The starting design was a 71-residue minibinder whose three helices lay against a mostly helical face of its target, ribosomal RNA large subunit methyltransferase H from Erysipelothrix.

Target: MIKIIAIGKIKEKPMQALIQEYEKRLKPIHSVEMIELTNSNKSDVTSIIEDECQRILEKIDDRDYVVLMDLSGKDLDSVSMSEKIMDLIDMGKPITFIIGGSHGVNQSIRERSNYRWKISNLTFPHQLVRLMLYEQVYRFFMISKNHPYHK

Starting binder: GESFSFDDSAMDSEAFEKAAQQLKEVLREAESLSQEEYSEKTREALENLAEAMAKGSSPEAMEEFRRWLYQ

In silico complex, binder last:
């Protein structure tokens, strides 16, 4: 079971269609669930972050292995990340990826995370980050399926 | 403001739709492709999509996107 928790909605129809295509291709391979949480309607940055992070935490099970998509995370290539994720799946460990809101996340999310994965040295739009995560998840299974000599 | 909302003036909608269609077609073929073929076919579409969504991104930003996506 892979779960993706993200703050915000995808508004662009072509992006929605792309995500649906990934979900269609993943469906016979592995269970992947997207949990979209609404943006906070609080008025200040600190309150926005606290509200969004609390709602993310409520969707995480105690047993989950949590991967936080984070600018200060570790830079791990797709083969190495694929090996990590596939090992967790083999152990029966539920996996949750977190994509925070525009203001980032607080220490409660960082402390809950088991791994912080660096997307880029630069900030990318949230919808692009979400698409990139789907592509990477699909590649995790493609690497395992098509390259038995990969380790 | 929301970091993941694009203002319409920043996004190249025609380029975005074209890149999105390209990627969908590769995904429909993906199970019959080797990993290398899949990566080659998707590279341009993903890069075009990123460029359309982050209009005005520097060449350096696009190089970091390529590095992360294909390493």
């Amino acid at each position: 079971m892979i779960k993706i928790i993200a703050i915000g909605k995808i508004k662009e129809k072509p992006m929605q269609a792309l995500i649906q295509e990934y979900e269609k291709r993943l469906k016979p391979i592995h269970s992947v669930e997207m949990i979209e949480l609404t943006n906070s309607n609080k008025s200040d940055v600190t309150s926005i972050i606290e509200d969004e992070c609390q709602r993310i935490l409520e969707k995480i099970d105690d047993r989950d292995y949590v991967v936080l998509m984070d600018l200060s995370g570790k830079d791990l290539d797709s083969v190495s990340m694929s090996e990590k994720i596939m090992d967790l799946i083999d152990m029966g460990k539920p996996i949750t990826f977190i994509i925070g809101g525009s203001h980032g996340v607080n220490q409660s999310i960082r402390e809950r995370s088991n791994y912080r994965w660096k997307i880029s040295n630069l900030t990318f739009p949230h919808q692009l980050v979400r698409l990139m995560l789907y592509e990477q998840v699909y590649r995790f299974f493609m690497i395992s399926k098509n390259h038995p000599y990969h380790k | 403001g929301e970091s993941f909302s694009f203002d319409d003036s920043a996004m190249d909608s025609e380029a975005f739709e074209k890149a999105a269609q390209q990627l969908k077609e590769v995904l429909r073929e993906a199970e019959s492709l080797s990993q290398e073929e899949y990566s080659e076919k998707t590279r341009e579409a993903l890069e075009n999509l990123a460029e359309a969504m982050a209009k005005g991104s520097s060449p350096e930003a696009m190089e970091e996107f390529r590095r992360w996506l294909y390493q």

Binder helix 1 ran along target P14, L18, E21 and Y22, with a salt bridge from binder R28 to target E21. Helix 2 covered target L128, L131, E135 and Y138, and helix 3 rested on target I119, F124 and M132. All structures and binding effects here were computed, not measured. Each round made swaps in the baseline, meaning the best binder so far.

Round 1 paired A30M with W68V. Binder A30 had grazed target Y138, while W68 had covered target I119, M132 and Q136. In silico, affinity declined sharply relative to the baseline, and no reliable pose emerged. Valine probably left much of the tryptophan's hydrophobic patch uncovered, though crowding by the methionine could also have contributed.

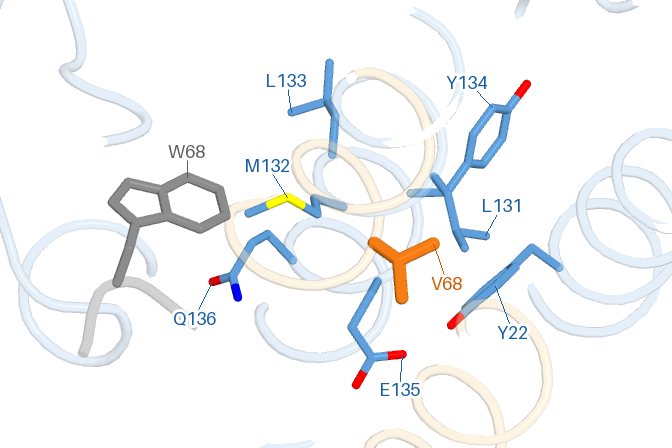
W68V laid onto the earlier pose near target M132 and Q136, with the old side chain gray, the new one orange and target residues blue. Dashes in these pictures mark polar contacts in a single prediction; the description keeps to bonds found in a majority of the models.

Round 2 tried L27Y and E64N. The leucine had sat against target E21 and Y22, with a backbone hydrogen bond to R25, and the glutamate against target N121 and L122. Predicted affinity decreased greatly from the baseline, and the binder could not be placed with confidence. A tyrosine ring may have been too bulky there, but neither swap was isolated.

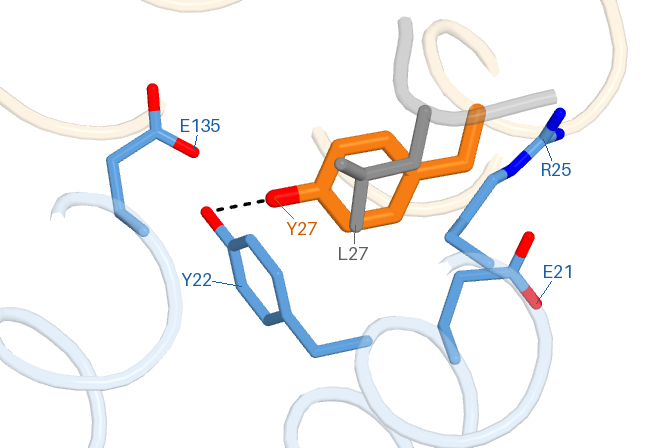
L27Y beside target E21, Y22 and R25.

Round 3 combined F16I, L23A and A30L in helix 1. F16 had touched target E12, P14 and M15, L23 had met target L18, and A30 had skimmed target Y138. This variant was predicted to engage the target far less strongly than the baseline. No dependable pose came out, perhaps because trimming two hydrophobic side chains and enlarging a third spoiled the helix's fit.

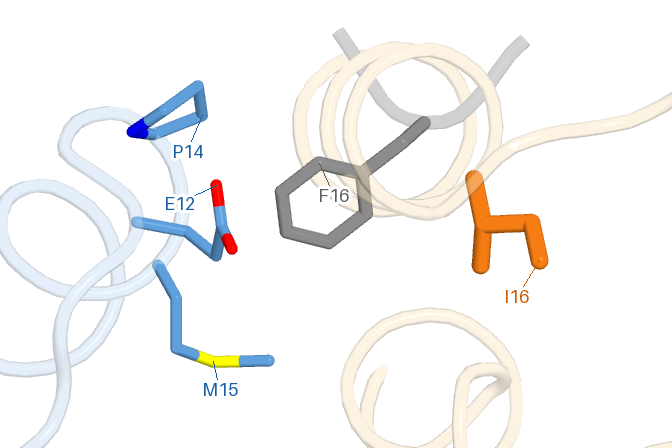
F16I laid onto the earlier pose, with target E12, P14 and M15.

Round 4 made E2S and E60A. Binder E2, in the opening loop, had no lasting contact, and E60 only brushed target L122. The computed takeaway was that binding held about steady, and the baseline stayed. Both positions remained peripheral, which likely made their charges dispensable. Hydrogen bonds appeared from binder Q35 to target N146 and from the binder's L69 backbone to target R139, without evident benefit.

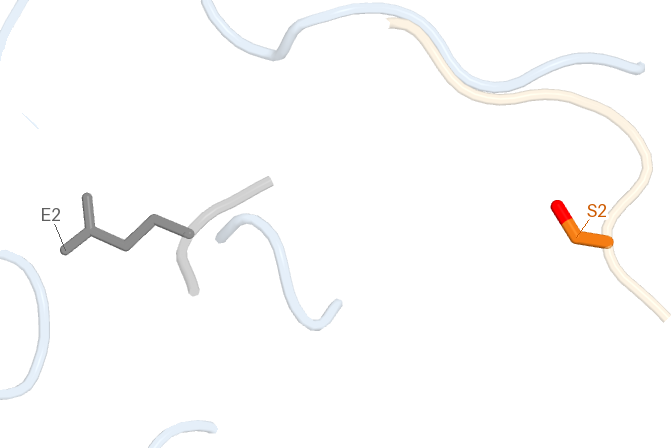
E2S with the old binder laid onto the new pose and no target residue near enough to draw.

Round 5 introduced E2D, S3E and Y38D. The two loop residues had no stable target partners, whereas Y38 had leaned on target E135 and Y138 and hydrogen-bonded to that glutamate. Owing to these swaps, the modelled complex weakened greatly, leaving no trustworthy pose. Trading an aromatic hydrogen-bond donor for a negative charge beside target E135 seemed the likeliest cause, though it was not tested alone.

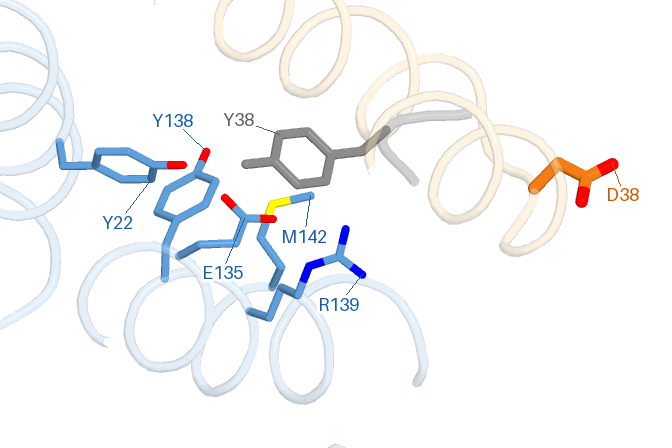
Y38D laid onto the earlier pose near target E135, Y138 and R139.

Round 6 was K24L alone, where the helix 1 lysine had rested on target L18. With it, the binder was predicted to bind more tightly, and this became the baseline. Leucine touched both L18 and E21 of the target, probably covering their nonpolar carbons better than a flexible, charged lysine. Elsewhere, binder L49 eased off target L131, and the binder's L69 backbone gained a hydrogen bond to target R139.

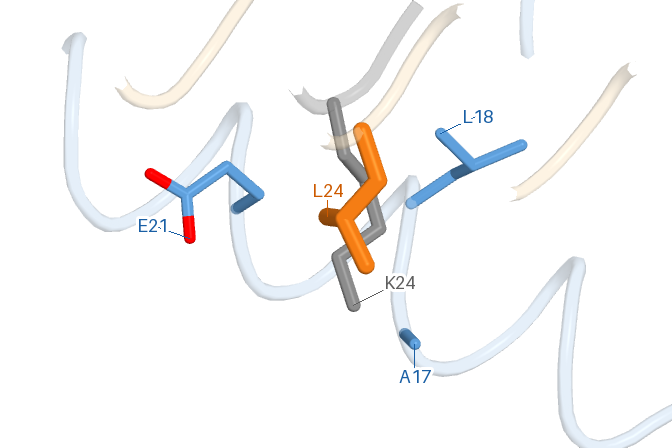
K24L with target A17, L18 and E21.

Round 7 brought F16Y and L27T. The phenylalanine had contacted target E12, P14 and M15, and the leucine target E21 and Y22. In silico, affinity fell below the baseline's. Tyrosine kept only target P14, threonine scarcely reached target E21 and R25, and binder R28 lost its packing against target E21. Both swaps thinned the contacts along helix 1, so either could have been responsible.

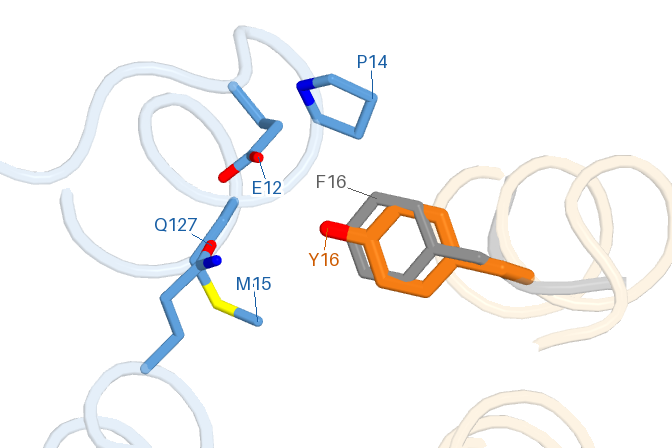
F16Y near target E12, P14 and M15.

Round 8 tested L27N, S39M and L46M. L27 had lain against target E21 and Y22. In helix 2, S39 had grazed target Y149 and L46 had met target L131 and E135. Computed affinity decreased, with the baseline as reference. N27 and M46 kept the same partners, M39 reached target R139, and binder R43 came near that same arginine. Charge repulsion or the more polar residue at 27 might have explained the drop.

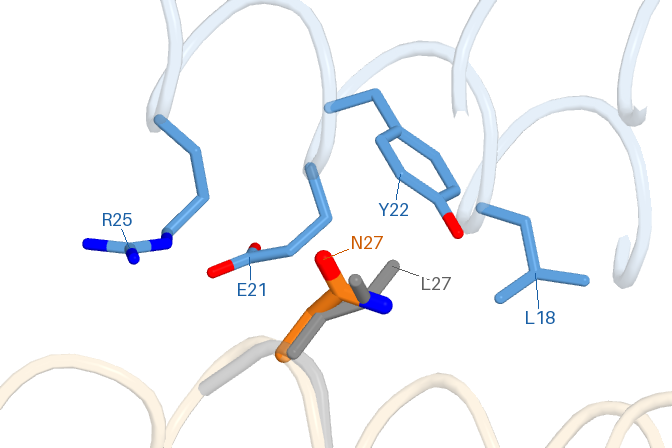
L27N among target L18, E21, Y22 and R25.

Round 9 made the single swap L23I, at a helix 1 leucine touching target L18. The variant was predicted to engage the target less strongly than the baseline did. Isoleucine still touched that residue, and binder S3 picked up target T123, so the contacts did not explain the loss. Isoleucine branches nearer the backbone, which may have suited this helical site less well.

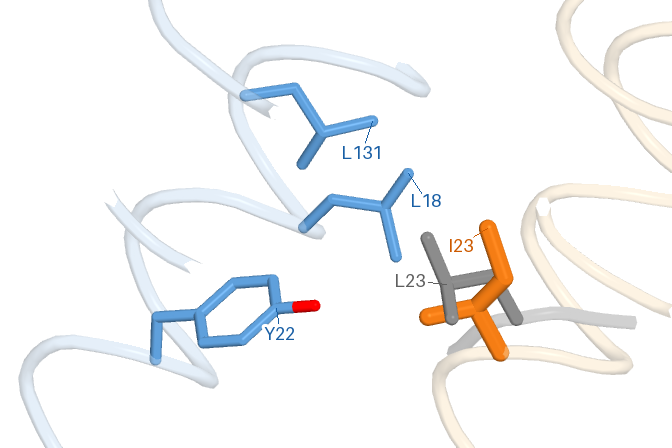
L23I with target L18, Y22 and L131.

Round 10 paired L49F with Y70R. Binder L49, in helix 2, had lightly touched target L18, L128 and L131, while Y70 had no regular partner. The takeaway from the prediction was that binding deteriorated. Phenylalanine pressed against target L18 and L131, and the arginine made no lasting contact. Binder W68 gained a hydrogen bond to the target's I119 backbone, while binder L69 lost its bond to target R139. The ring may have crowded its site, though Y70R could not be excluded.

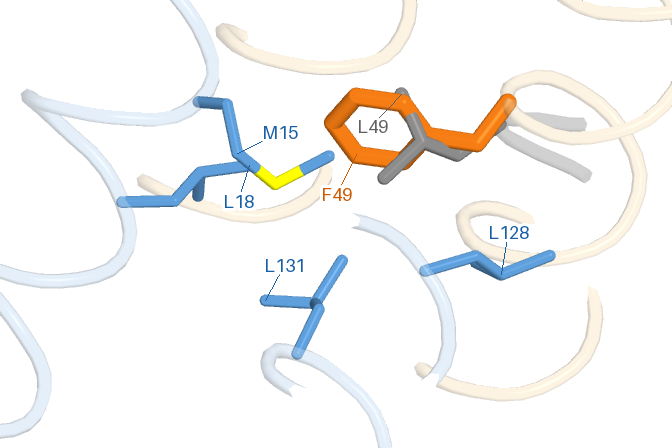
L49F among target M15, L18, L128 and L131.

Round 11 combined E17R, L49M and A61S. All three old residues had made glancing contacts: E17 with target P14, L49 with target L18, L128 and L131, and A61 with target L122 and F124. Owing to this set, the predicted complex weakened severely. Methionine settled against target L18 and L131, but arginine found no partner and serine only brushed target L122. Binder R28, E64 and F65 all lost packing, suggesting a wider shift that no single swap could be blamed for.

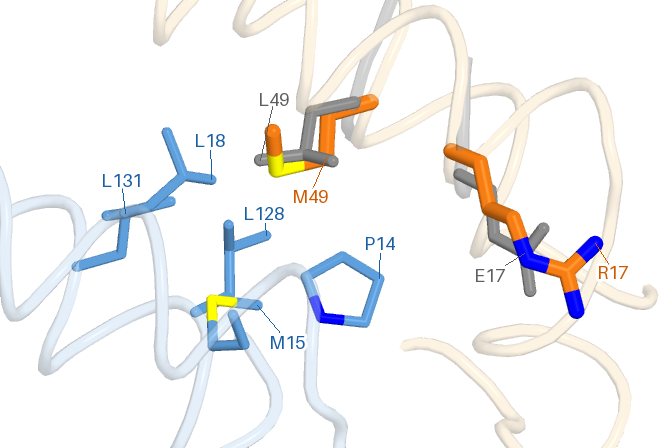
L49M and E17R with target P14, L18 and L131.

Round 12 tried L27R by itself, replacing the leucine against target E21 and Y22. With it, the modelled binder appeared to bind far less tightly. Arginine kept both partners and hydrogen-bonded to target Y22, but also lay against the positive target R25. Binder R28 lost its salt bridge to target E21, and binder R43 approached target R139. Those electrostatic costs probably outweighed the added contacts.

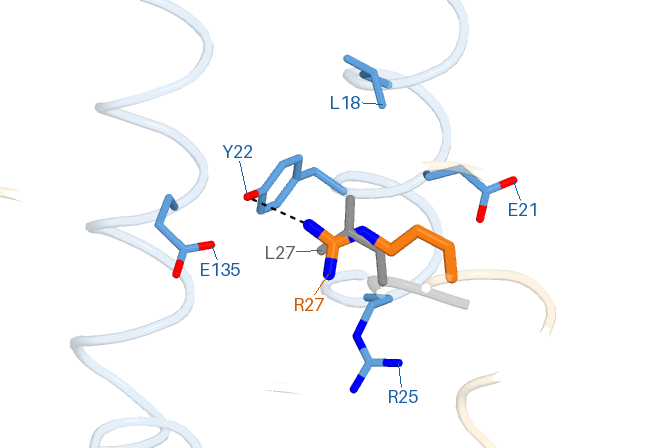
L27R beside target E21, Y22 and R25.

Round 13 made L23I, A50D and E60Q. L23 had rested on target L18, while A50 and E60 had just reached target L128 and L122, respectively. In silico, affinity dropped far below the baseline's, with no credible pose. L23I had already been unfavorable alone, and an aspartate facing a target leucine plausibly added the cost of burying a charge.

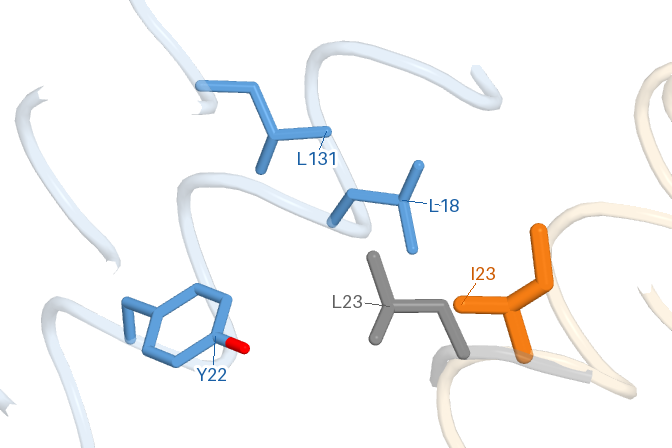
L23I near target L18, Y22 and L131.

Round 14 introduced A20E and E64R. The alanine had nestled against target P14 and L18, and the glutamate had touched target L122 and hydrogen-bonded to target S120. Predicted affinity decreased steeply from the baseline, and the binder's placement was uncertain. Glutamate may not have fitted the alanine's small nonpolar site, or the charge reversal may have disturbed helix 3's contacts.

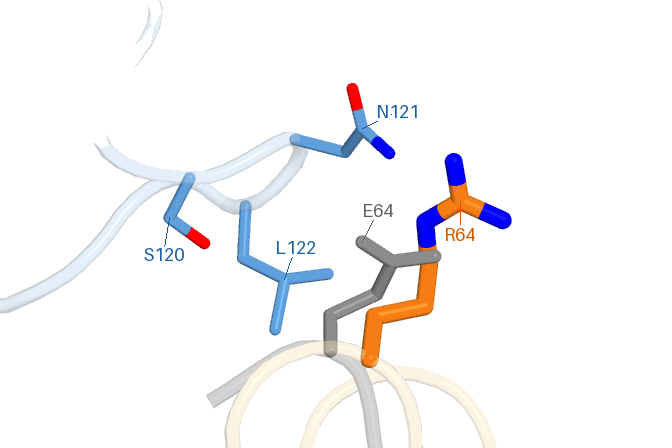
E64R with target S120, N121 and L122.

Round 15 was F65A, at a helix 3 ring that had spanned target F124, L128 and M132. The variant was computed to engage the target less strongly than the baseline. Alanine retained only target F124. Since this swap came alone, it was good evidence that covering the rest of that hydrophobic patch mattered.

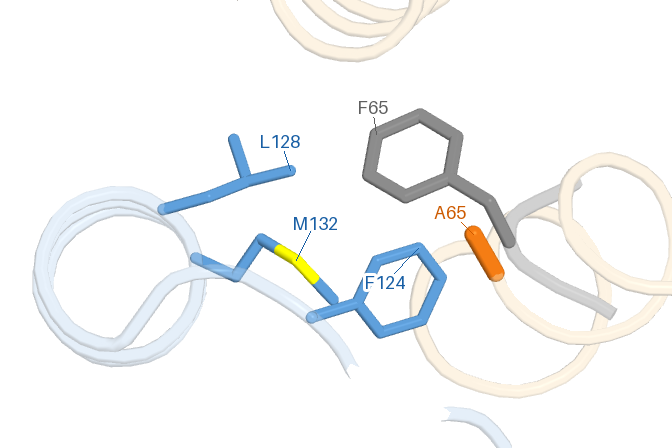
F65A facing target F124, L128 and M132.

Round 16 tested L49Y, where leucine had loosely met target L18, L128 and L131. The takeaway was that predicted binding deteriorated badly. Tyrosine made closer contact with all three and with target M15, while binder M53 lost its hold on that methionine. As with phenylalanine and methionine here, closer contact came with a poorer result, suggesting there was little room beyond leucine.

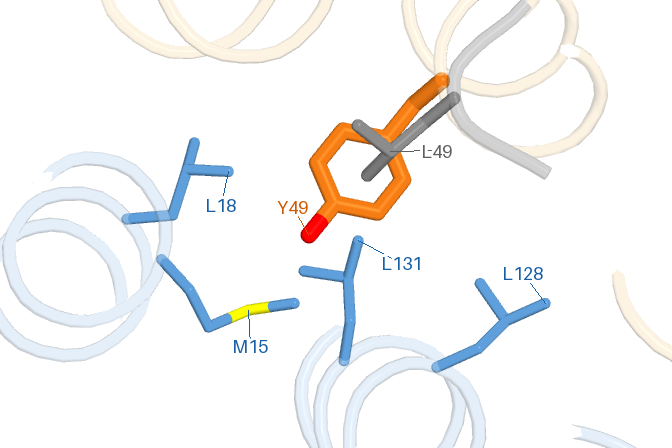
L49Y among target M15, L18, L128 and L131.

Round 17 combined F16W, L27Y and Q35H. F16 had covered target E12, P14 and M15, L27 had met target E21 and Y22, and Q35 had skimmed target P148 and Y149. Owing to these swaps, the computed complex weakened greatly and had no reliable pose. L27Y had also been present when the pose was lost in round 2, making it a suspect, but it was never tried alone.

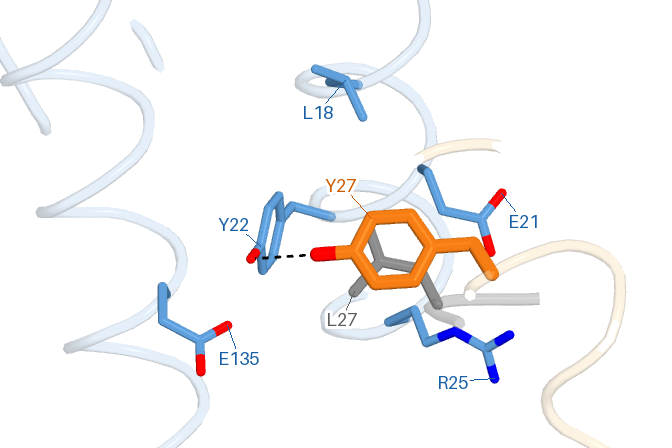
L27Y near target L18, E21, Y22 and R25.

Round 18 paired E2P with Q35L. E2 had no persistent contact, and Q35, in helix 2, had grazed target P148 and Y149. With these swaps, the binder appeared to bind more tightly in the prediction, and both joined K24L in the baseline. Proline found no target partner, while leucine settled on target I143. Binder S39 gained a hydrogen bond to target R139 as binder L69 lost one, and binder E64 left target L122. The new hydrophobic contact was the likelier cause, though proline may have helped.

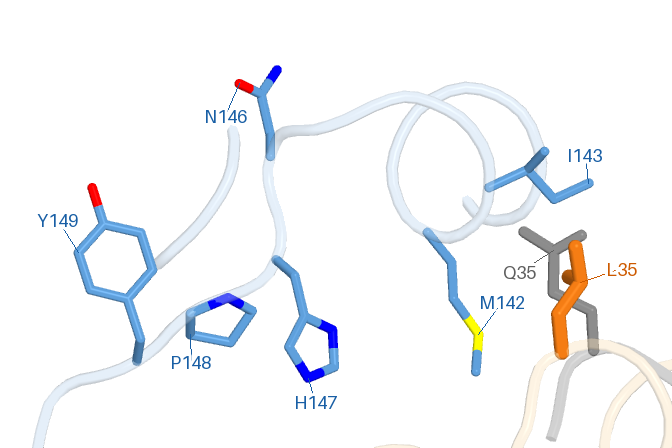
Q35L near target I143, P148 and Y149.

Round 19 made S3A, F16L and W68F. S3 had brushed target L71, S102 and L122, and F16 had touched target E12, P14 and M15. W68 had lain on target W117, I119 and M132, with hydrogen bonds to target K118 and Q136. The variant was predicted to engage the target more strongly than the baseline, and all three swaps were kept. Alanine had no steady partner, L16 preserved the old contacts, and F68 met target M69, W117, I119, M132 and Q136. Binder F6 gained target G101, S102 and H126, while binder L46 lost target L131. Smaller hydrophobic side chains may have allowed a closer fit, but the credit could not be divided.

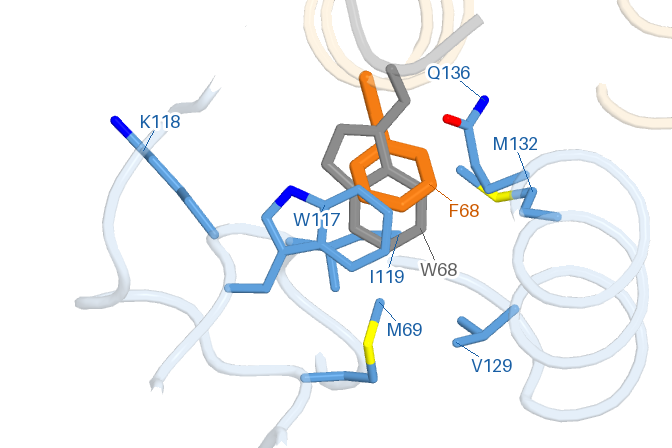
W68F with target M69, W117, I119, M132 and Q136.

That design was the overall best, carrying E2P, S3A, F16L, K24L, Q35L and W68F. It was predicted to bind far better than the start, with a confidently modelled interface.

Final binder: GPAFSFDDSAMDSEALEKAAQQLLEVLREAESLSLEEYSEKTREALENLAEAMAKGSSPEAMEEFRRFLYQ

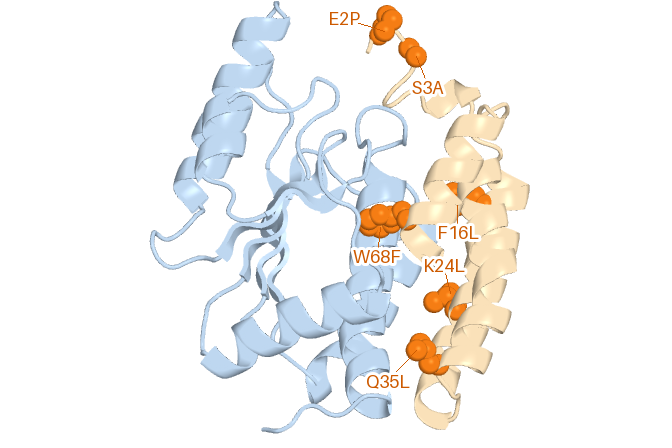
The whole final complex, with the target pale blue, the binder pale orange and side chains that differ from the start as orange spheres.

Taken together, the predictions favored a binder with moderately sized nonpolar side chains along helix 1. Leucines at 16, 23, 24 and 27, with alanine at 20, followed the target from E12 to Y22, and binder R28 paired with target E21. Single swaps supported leucine over isoleucine at 23, lysine at 24 and arginine at 27.

In helix 2, the favored design put leucine at 35 against target I143, and hydroxyl groups at Y38 and S39 toward target E135 and R139, although that evidence came from combined swaps. In helix 3, it used aromatic rings at 65 and 68 over the hydrophobic patch around target M132, with phenylalanine sufficient at both.

The predictions argued against polar or charged residues at binder 27, anything longer or bulkier than leucine at 49, and small side chains at 65. More tentatively, they disfavored valine at 68, arginine at 64, and acidic residues at 20, 38 and 50, where the target presented nonpolar surface or a negative charge of its own.